An exposed cysteine at the end of a helix marks the centre of this site, with a second cysteine and an acidic glutamate following it into a loop. The target is a bacterial NAD-dependent protein deacylase, an enzyme of the sirtuin family that removes acyl groups from lysine side chains. The binder is a nanobody, a single antibody domain that makes contact through three loops, CDR1 to CDR3, and here also through its framework. All structures and binding effects described here are predicted by computation; none has been measured in a laboratory.

Target sequence: MAGGPIVILTGAGISRESGLETFRDKDGLWSRVSIDEVATPEAFARDSERVHAFYNARRRQLLNPEVQPNAAHRALAELERGYPGDVLLVTQNIDDLHERGGSVAPQHMHGELLKARCTCCGRTTPWRDDLATTTRCPACDHSGGMRPHVVWFGEIPLSMERIQQALICCELFISIGTSGQVYPAAGFVAEARAAGARTVELNLERSVGPGLFDQQVEGSASEIVPAFVASLLTVTNTQ
Starting nanobody sequence: QVQLQESGGGLVQAGGSLRLSCAASGNTSDLYNMGWYRQAPGKEREFVAAINREGISGYADSVKGRFTISRDNAKNTVYLQMNSLKPEDTAVYYCASRRHGYWGQGTQVTVSS

Here is the predicted structure of the unmutated complex.
Amino acid sequence: MAGGPIVILTGAGISRESGLETFRDKDGLWSRVSIDEVATPEAFARDSERVHAFYNARRRQLLNPEVQPNAAHRALAELERGYPGDVLLVTQNIDDLHERGGSVAPQHMHGELLKARCTCCGRTTPWRDDLATTTRCPACDHSGGMRPHVVWFGEIPLSMERIQQALICCELFISIGTSGQVYPAAGFVAEARAAGARTVELNLERSVGPGLFDQQVEGSASEIVPAFVASLLTVTNTQ
Amino acid sequence: QVQLQESGGGLVQAGGSLRLSCAASGNTSDLYNMGWYRQAPGKEREFVAAINREGISGYADSVKGRFTISRDNAKNTVYLQMNSLKPEDTAVYYCASRRHGYWGQGTQVTVSS
């Protein structure tokens, strides 16, 4: 098939080599901070100051100049430019490293740390500063309703209809740097496989599971993702 | 074994419409995702549209807004309504179940200017 549709799912593992502390690392943030304290709508209602402090710290970390896209981010952007068919990049990540690596419109199913959303008017706006409980919405001027534009546990991920449509059409599904344990994303490989897609996992350690992936490649994202992309573009372009 | 048979192709003027049908017969219980593909002279076969058993559909960018895929599970039939046809839509159109490797014989669509 010339240029059959591709769906790519990325998780925190693609950003590990970019200098970001991930939540899934053994010594990472979740070993020190409970999800129920910072990553649910109930936590925000109970103590919005604590939740803002947590995400403000994460935003400042992301904006540290030493945090940069790595070769895996850049390789996916190269795939988007060089592949003759449709590519949908779906990310569980709330960082902007795909965009900074050259991807044009990654689908952030869990939202974006560098955006804020007003709970009063619903307006989403780029945001690089701290949020506080006194922050006013730049669109509607409401005070106290600004939150990080991220999808918390218990909330519905963004753009699921678009993602489902892409999955049933895809001829190749690539999962990069994800544990395979967080739904709904953990179910995407099964949906792609039911549609007849070839399924590939690129991860530091291969996921434990019943063999839903036709191919699994272990290694650092910055090494294995560029190699896979180069191989894919060579096969497609030798037509 | 499953047999797929396309029908509804033909010659049509630019701006016109055609409706393709794909009838499936045989052991059809596992036909979950069905799709339409096309191959123009001298080109590789390319994806057009797909639909799953639940009715969720998706399209290649080149046909979005002009083509509609649908299915009737009771009749084991998948349809492609093609509107606002252009000369570049000229191709042989194939119905397929990619998961199982079943392909129809194809139906010719020719769009004249």

Residues are numbered sequentially along each chain. The cysteine is the target's Cys169, with Gln164, Gln165 and Ile168 on the same helix and Cys170 and Glu171 just beyond it. Small residues (Ala194, Ala195, Gly196) line another part of the site, and Met1, Ala2 and Pro5 form an edge near the chain start.

In the starting model, the binder's Asn33 (CDR1) hydrogen-bonds to the backbone of Ile168, and Arg98 (CDR3) to the backbones of Cys170, Ala195 and Gly196. Ala50 and Ile56 (CDR2) rest against Cys169 and Ile168 respectively. The framework residues Tyr37, Glu44, Arg45 and Phe47 cover the edge near the chain start, while Asp61 lies close to the target's Asp86, which carries the same charge.

## Round 1: R99S

The substitution R99S, in CDR3, is made in the starting sequence, and computed binding goes up. Arg99 lies against the target's Ala194; Ser99 keeps only light contact with Ala194 and Gly196. Elsewhere, the binder's Tyr37 gains a hydrogen bond to Glu171, and Arg98 gains bonds to the backbones of Ile168 and Cys169. A shorter side chain probably suits this surface of small residues better. R99S joins the parent sequence.

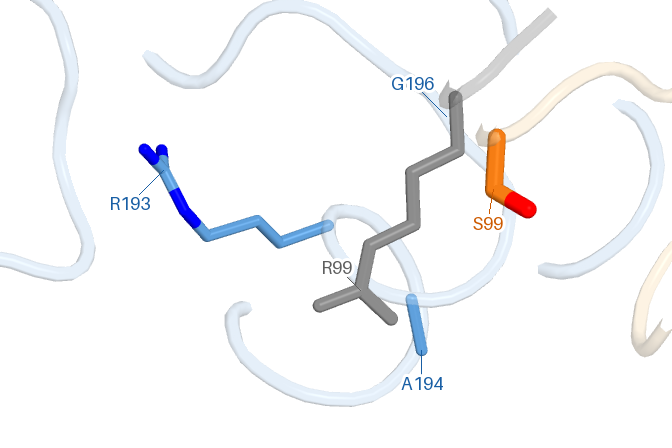
R99S beside the target's Arg193, Ala194 and Gly196, with the old side chain in gray, the new one in orange and the target in blue. Throughout, dashed lines are the polar contacts of just the one model drawn; the discussion ignores those that don't recur across predictions.

## Round 2: I51W and S99W

This round pairs I51W in CDR2 with S99W in CDR3, and together they are computed to be strongly unfavorable. In the parent sequence, Ile51 lightly touches Ile168, and Ser99 touches Ala194 and Gly196. With both tryptophans in place, the model offers no reliable placement, so no new contacts can be read. Two bulky aromatic rings may be too large for these spots, but the pair cannot be separated. The parent sequence stays as it was.

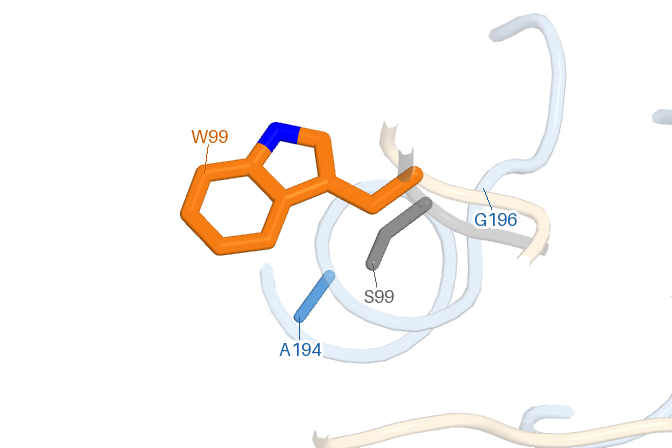
S99W laid onto the earlier design's pose, near the target's Ala194 and Gly196.

## Round 3: G58F

Replacing a CDR2 glycine, G58F sends predicted affinity far lower. Gly58 sits close to the target's Gln165, Ile168 and Cys169, touching each only lightly. The phenylalanine version has no trustworthy predicted pose. The likely problem is size: a large ring is added where there was no side chain at all. The substitution is not kept.

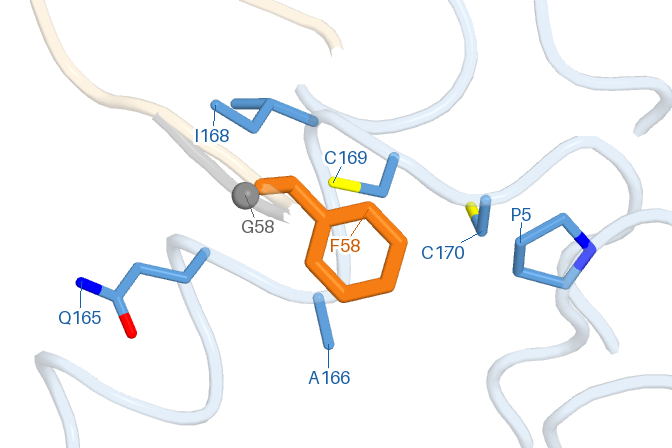
G58F laid onto the earlier design's pose, near the target's Pro5, Gln165, Ala166, Ile168, Cys169 and Cys170.

## Round 4: M34L

M34L, in CDR1, is computed to be unfavorable. Neither Met34 nor Leu34 has lasting contact with the target, so any effect must be indirect. Arg98 gains a salt bridge with Glu171, but Tyr37 loses its hydrogen bond to that residue, Ala50 loses its contact with Cys169, and Arg98 loses its bond to the backbone of Ile168. The changed side-chain shape may disturb how the neighboring loops sit. The parent sequence keeps Met34.

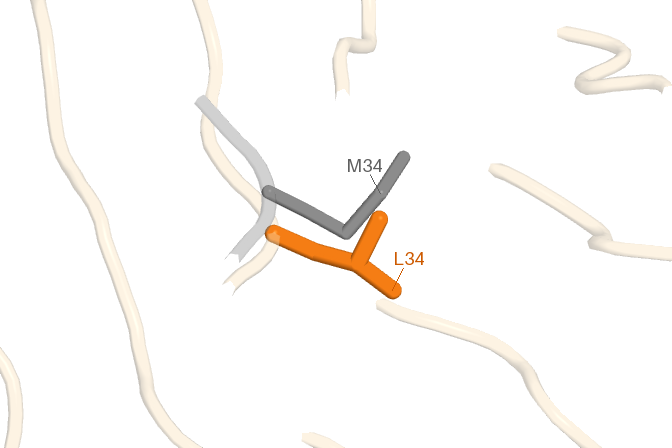
M34L in CDR1, with no target residue close enough to be drawn.

## Round 5: Y59A

With Y59A, in CDR2, computed binding goes up by a large margin. Tyr59 makes slight contact with the target's Asp86 and Cys169, and Ala59 keeps only the touch on Cys169. Meanwhile, the binder's Asn52 comes to rest against Ile168. Removing a large aromatic side chain that contributes little contact may let CDR2 settle closer to the helix. Y59A is carried forward.

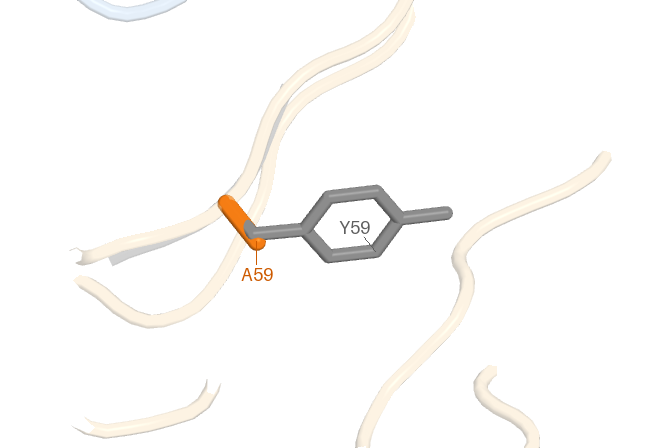
Y59A in CDR2, with no target residue close enough to be drawn.

## Round 6: S57D

Predicted affinity is lower with S57D, also in CDR2. Ser57 grazes the target's Gln165, and so does Asp57. The substitution adds a negative charge, yet no contact is recorded as gained or lost, so the contacts do not explain the drop. Ser57 remains in the parent sequence.

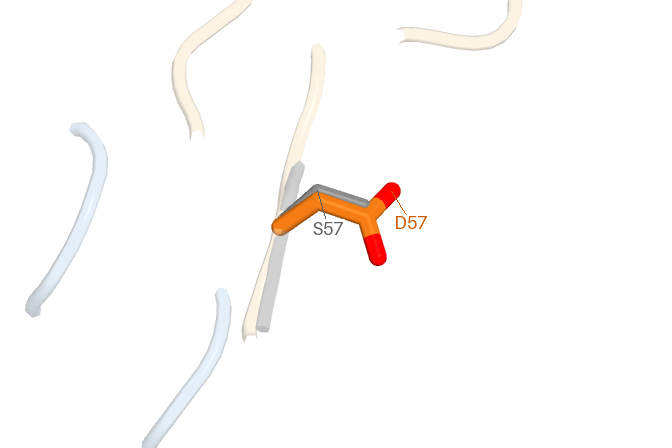
S57D in CDR2, with no target residue close enough to be drawn.

## Round 7: S57N and S99G

S57N in CDR2 and S99G in CDR3 are made together, and the pair is computed to be favorable. Asn57 keeps the light contact with Gln165 and adds one with Ile168. Gly99 retains a touch on Gly196 but loses the one on Ala194. Arg98 also forms a salt bridge with Glu171, a pairing of opposite charges that plausibly helps. Nothing here shows which substitution matters more. Both enter the parent sequence.

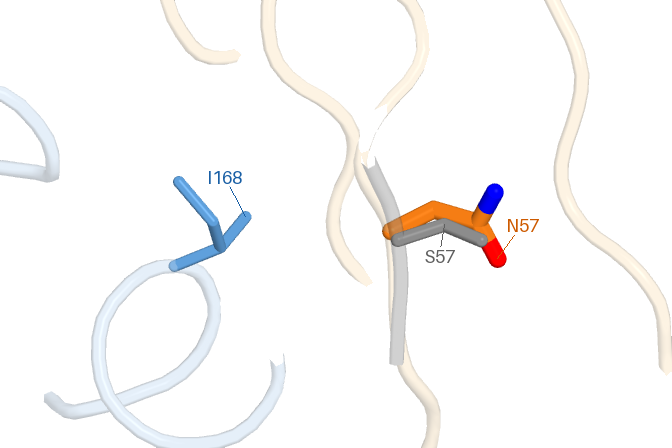
S57N near the target's Ile168.

## Round 8: A50M and G99N

For A50M in CDR2 combined with G99N in CDR3, computed binding goes down. Met50 still lies against Cys169, as Ala50 does, and Asn99 gains a hydrogen bond to the backbone of Ala194. Arg98 also gains contact with Gly196. Against this, Glu44 leaves Ala2, Asn52 leaves Ile168, and Arg98 loses its bond to the backbone of Ile168. The larger side chains may shift the binder enough to cost these contacts. Neither substitution is kept.

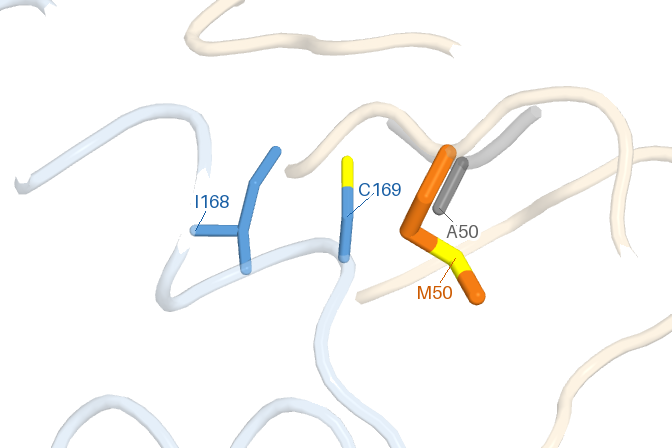
A50M near the target's Ile168 and Cys169.

## Round 9: A50Y and G99N

A50Y accompanies the same G99N, and this combination is computed to be far less favorable than the parent sequence. Ala50 rests on Cys169 and Gly99 touches Gly196, but the model cannot place either replacement with confidence. A tyrosine is much larger than the alanine it replaces, which may be more than the space beside Cys169 allows, though G99N could contribute. The parent sequence is unchanged.

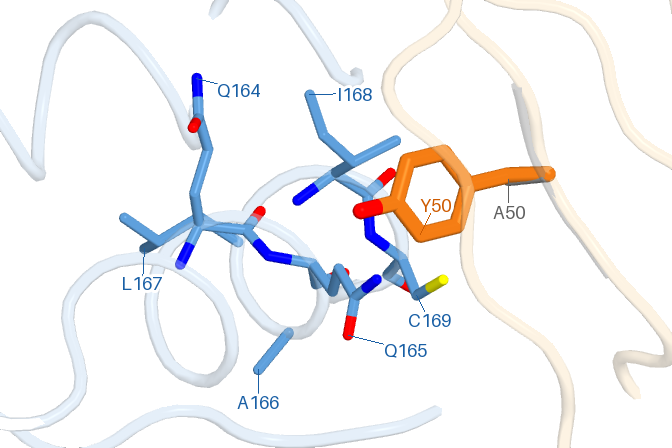
A50Y laid onto the earlier design's pose, near the target's Gln164, Gln165, Ala166, Leu167, Ile168 and Cys169.

## Round 10: N33G

N33G, in CDR1, is computed to be unfavorable. The side chain of Asn33 hydrogen-bonds to the backbone of Ile168 and lies against Ala195. Gly33 has no lasting contact with the target. The simplest reading is that the loss of a polar side chain, and its hydrogen bond, weakens the fit. Asn33 stays.

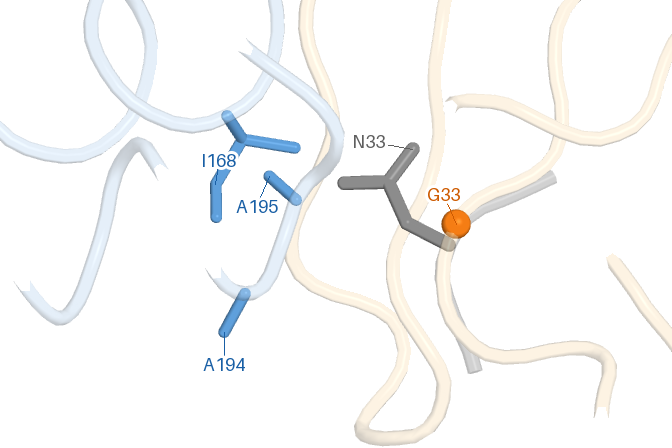
N33G near the target's Ile168, Ala194 and Ala195.

## Round 11: R98I

R98I, in CDR3, is predicted to lower affinity severely. In the parent sequence, Arg98 hydrogen-bonds to the backbones of Ile168, Cys169, Cys170 and Ala195, rests against Cys169 and forms a salt bridge with Glu171. No dependable pose emerges for Ile98. Isoleucine has neither the charge nor the polar groups to replace those interactions, which probably accounts for much of the loss. Arg98 is retained.

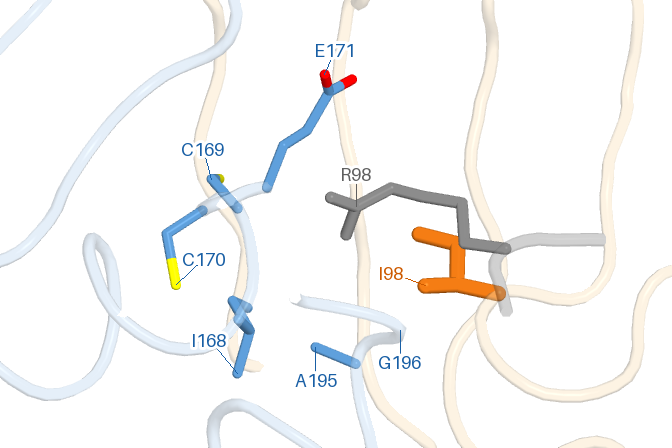
R98I near the target's Ile168, Cys169, Cys170, Glu171, Ala195 and Gly196.

## Round 12: I56D and A59F

Two CDR2 substitutions, I56D and A59F, are tried together, and computed binding goes down steeply. Ile56 lies against Gln164 and Ile168, while Ala59 lightly touches Cys169. The predicted position of the changed loop is too uncertain to interpret. Aspartate puts a charge where a greasy side chain meets Ile168, and phenylalanine restores bulk at position 59; either could be harmful, and the round does not separate them. Both are dropped.

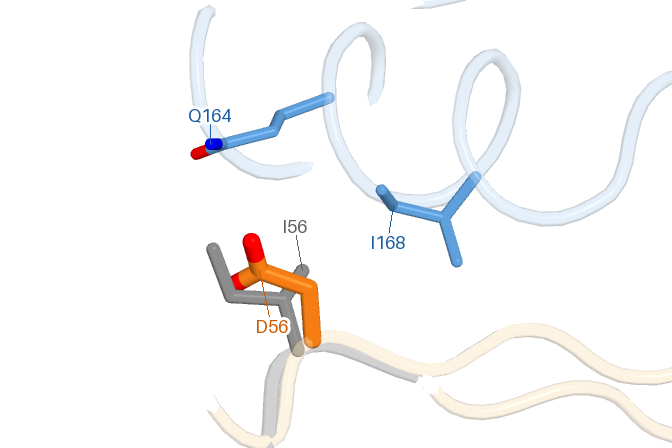
I56D laid onto the earlier design's pose, near the target's Gln164 and Ile168.

## Round 13: I56M

I56M leaves computed binding essentially level. Met56 keeps the contact with Ile168 but gives up the one with Gln164. Both side chains are hydrophobic, which may be why the exchange matters so little. With no gain to carry forward, the parent sequence keeps Ile56.

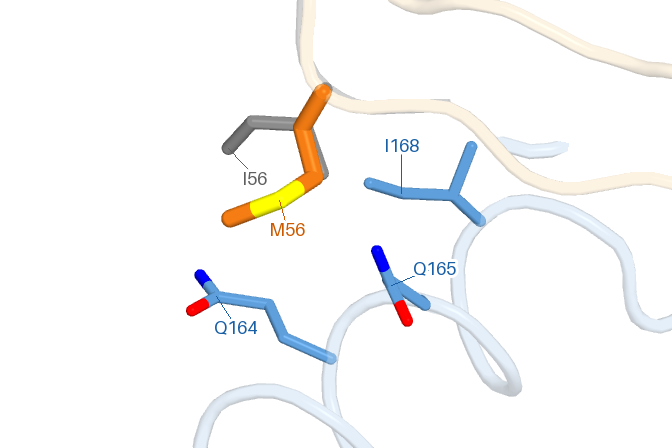
I56M near the target's Gln164, Gln165 and Ile168.

## Round 14: I51V and N57D

I51V and N57D, both in CDR2, together bring no real change in predicted affinity. Val51 touches Ile168 lightly, just as Ile51 does. Asp57 still grazes Gln165 but no longer reaches Ile168. These contacts are slight to begin with, which fits the flat result, though opposing effects could also cancel. Neither substitution is adopted.

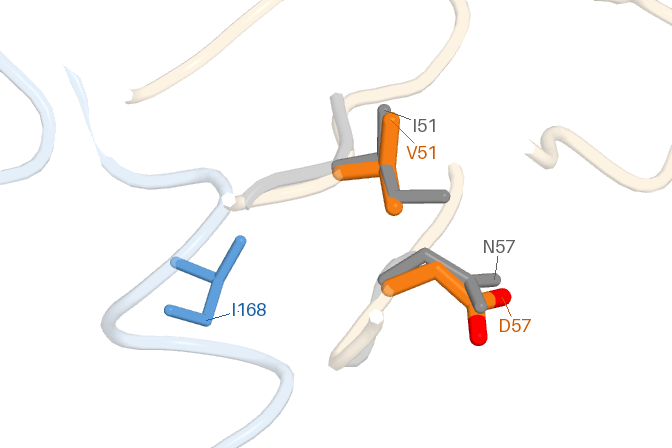
N57D and I51V near the target's Ile168.

## Round 15: G58A

G58A, a far smaller change than the earlier phenylalanine, is still computed to be highly unfavorable. Ala58 actually gains contact with Gln165 and Ile168. Asn33 also meets Ala194, Asn52 hydrogen-bonds to Glu191, and the backbone of Asn57 bonds to Gln165. Yet Tyr37 loses its hydrogen bond to Glu171, Glu44 its contact with Ala2, and Phe47 its contact with Pro5. Even one added methyl group may push the framework side away. Gly58 stays.

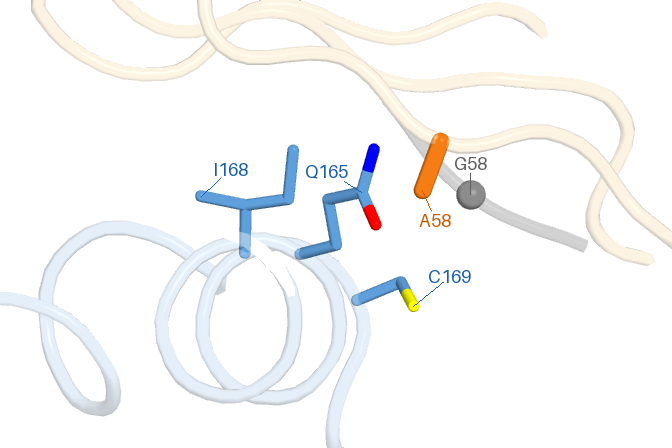
G58A near the target's Gln165, Ile168 and Cys169.

## Round 16: I56V

Predicted affinity holds steady with I56V. Val56 stays against Gln164 and Ile168 and adds contact with Gln165. Valine is slightly smaller than isoleucine but equally greasy, so a similar result is unsurprising. The parent sequence is not altered.

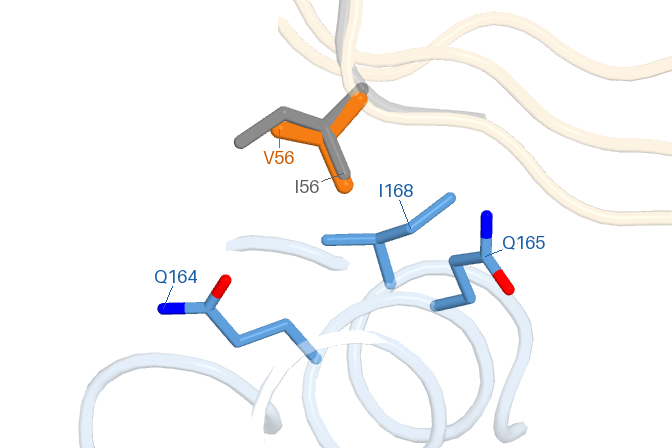
I56V near the target's Gln164, Gln165 and Ile168.

## Round 17: N57K

N57K makes no appreciable difference to computed binding. Lys57 still brushes Gln165 but loses the light touch on Ile168. The side chain at this position makes little contact in either form, which may explain why adding a positive charge has so little effect. Asn57 remains.

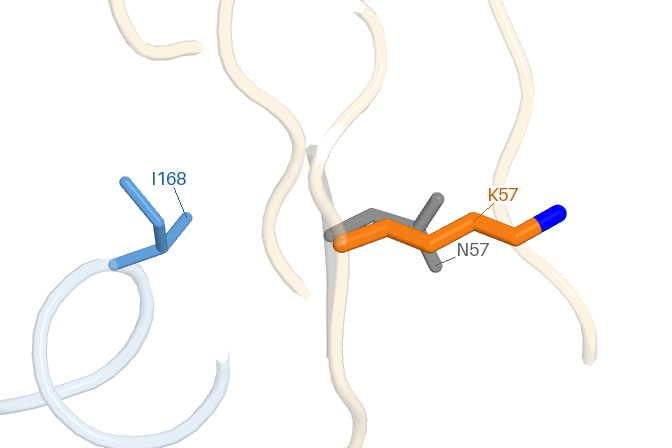
N57K near the target's Ile168.

## The final design

The best design overall is the one from round 7. It differs from the starting sequence by S57N, Y59A and R99G, the last reached by way of serine, and its predicted affinity is far higher than the start's.

Final nanobody sequence: QVQLQESGGGLVQAGGSLRLSCAASGNTSDLYNMGWYRQAPGKEREFVAAINREGINGAADSVKGRFTISRDNAKNTVYLQMNSLKPEDTAVYYCASRGHGYWGQGTQVTVSS

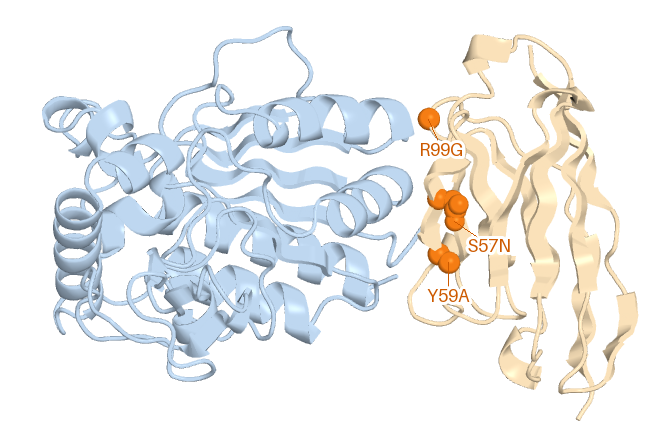
The whole final complex, with the target in pale blue, the binder in pale orange and the side chains that differ from the start as orange spheres.

## What this target wants from a binder

The predictions favor an arginine at position 98 above all, where a long, positively charged side chain can reach several backbone groups around the cysteines and pair with Glu171. Isoleucine cannot stand in for it. They also favor asparagine at position 33, whose polar side chain bonds to the backbone of Ile168.

CDR2 needs to stay slim where it meets the helix. Position 58 favors glycine, since both alanine and phenylalanine are computed to be much worse. Position 59 favors alanine over tyrosine; phenylalanine fails there too, but only alongside I56D. Alanine also looks best at position 50, although both larger residues were tried with G99N. Position 56 accepts isoleucine, methionine or valine, so a hydrophobic side chain seems to be what counts; aspartate is doubtful, having been tested only with A59F.

At position 99, serine is favored over arginine, and glycine works in combination with S57N. Tryptophan and asparagine appear only in unfavorable pairs. Position 57 is more forgiving: asparagine and lysine score alike, while aspartate is unfavorable in place of serine but neutral in place of asparagine when paired with I51V. Met34 is worth keeping even though it does not touch the target.

Tyr37, Glu44, Phe47 and Trp103 also contact the target in the final model, but no substitution tests them. Asp61, still close to the like-charged Asp86, is another open question.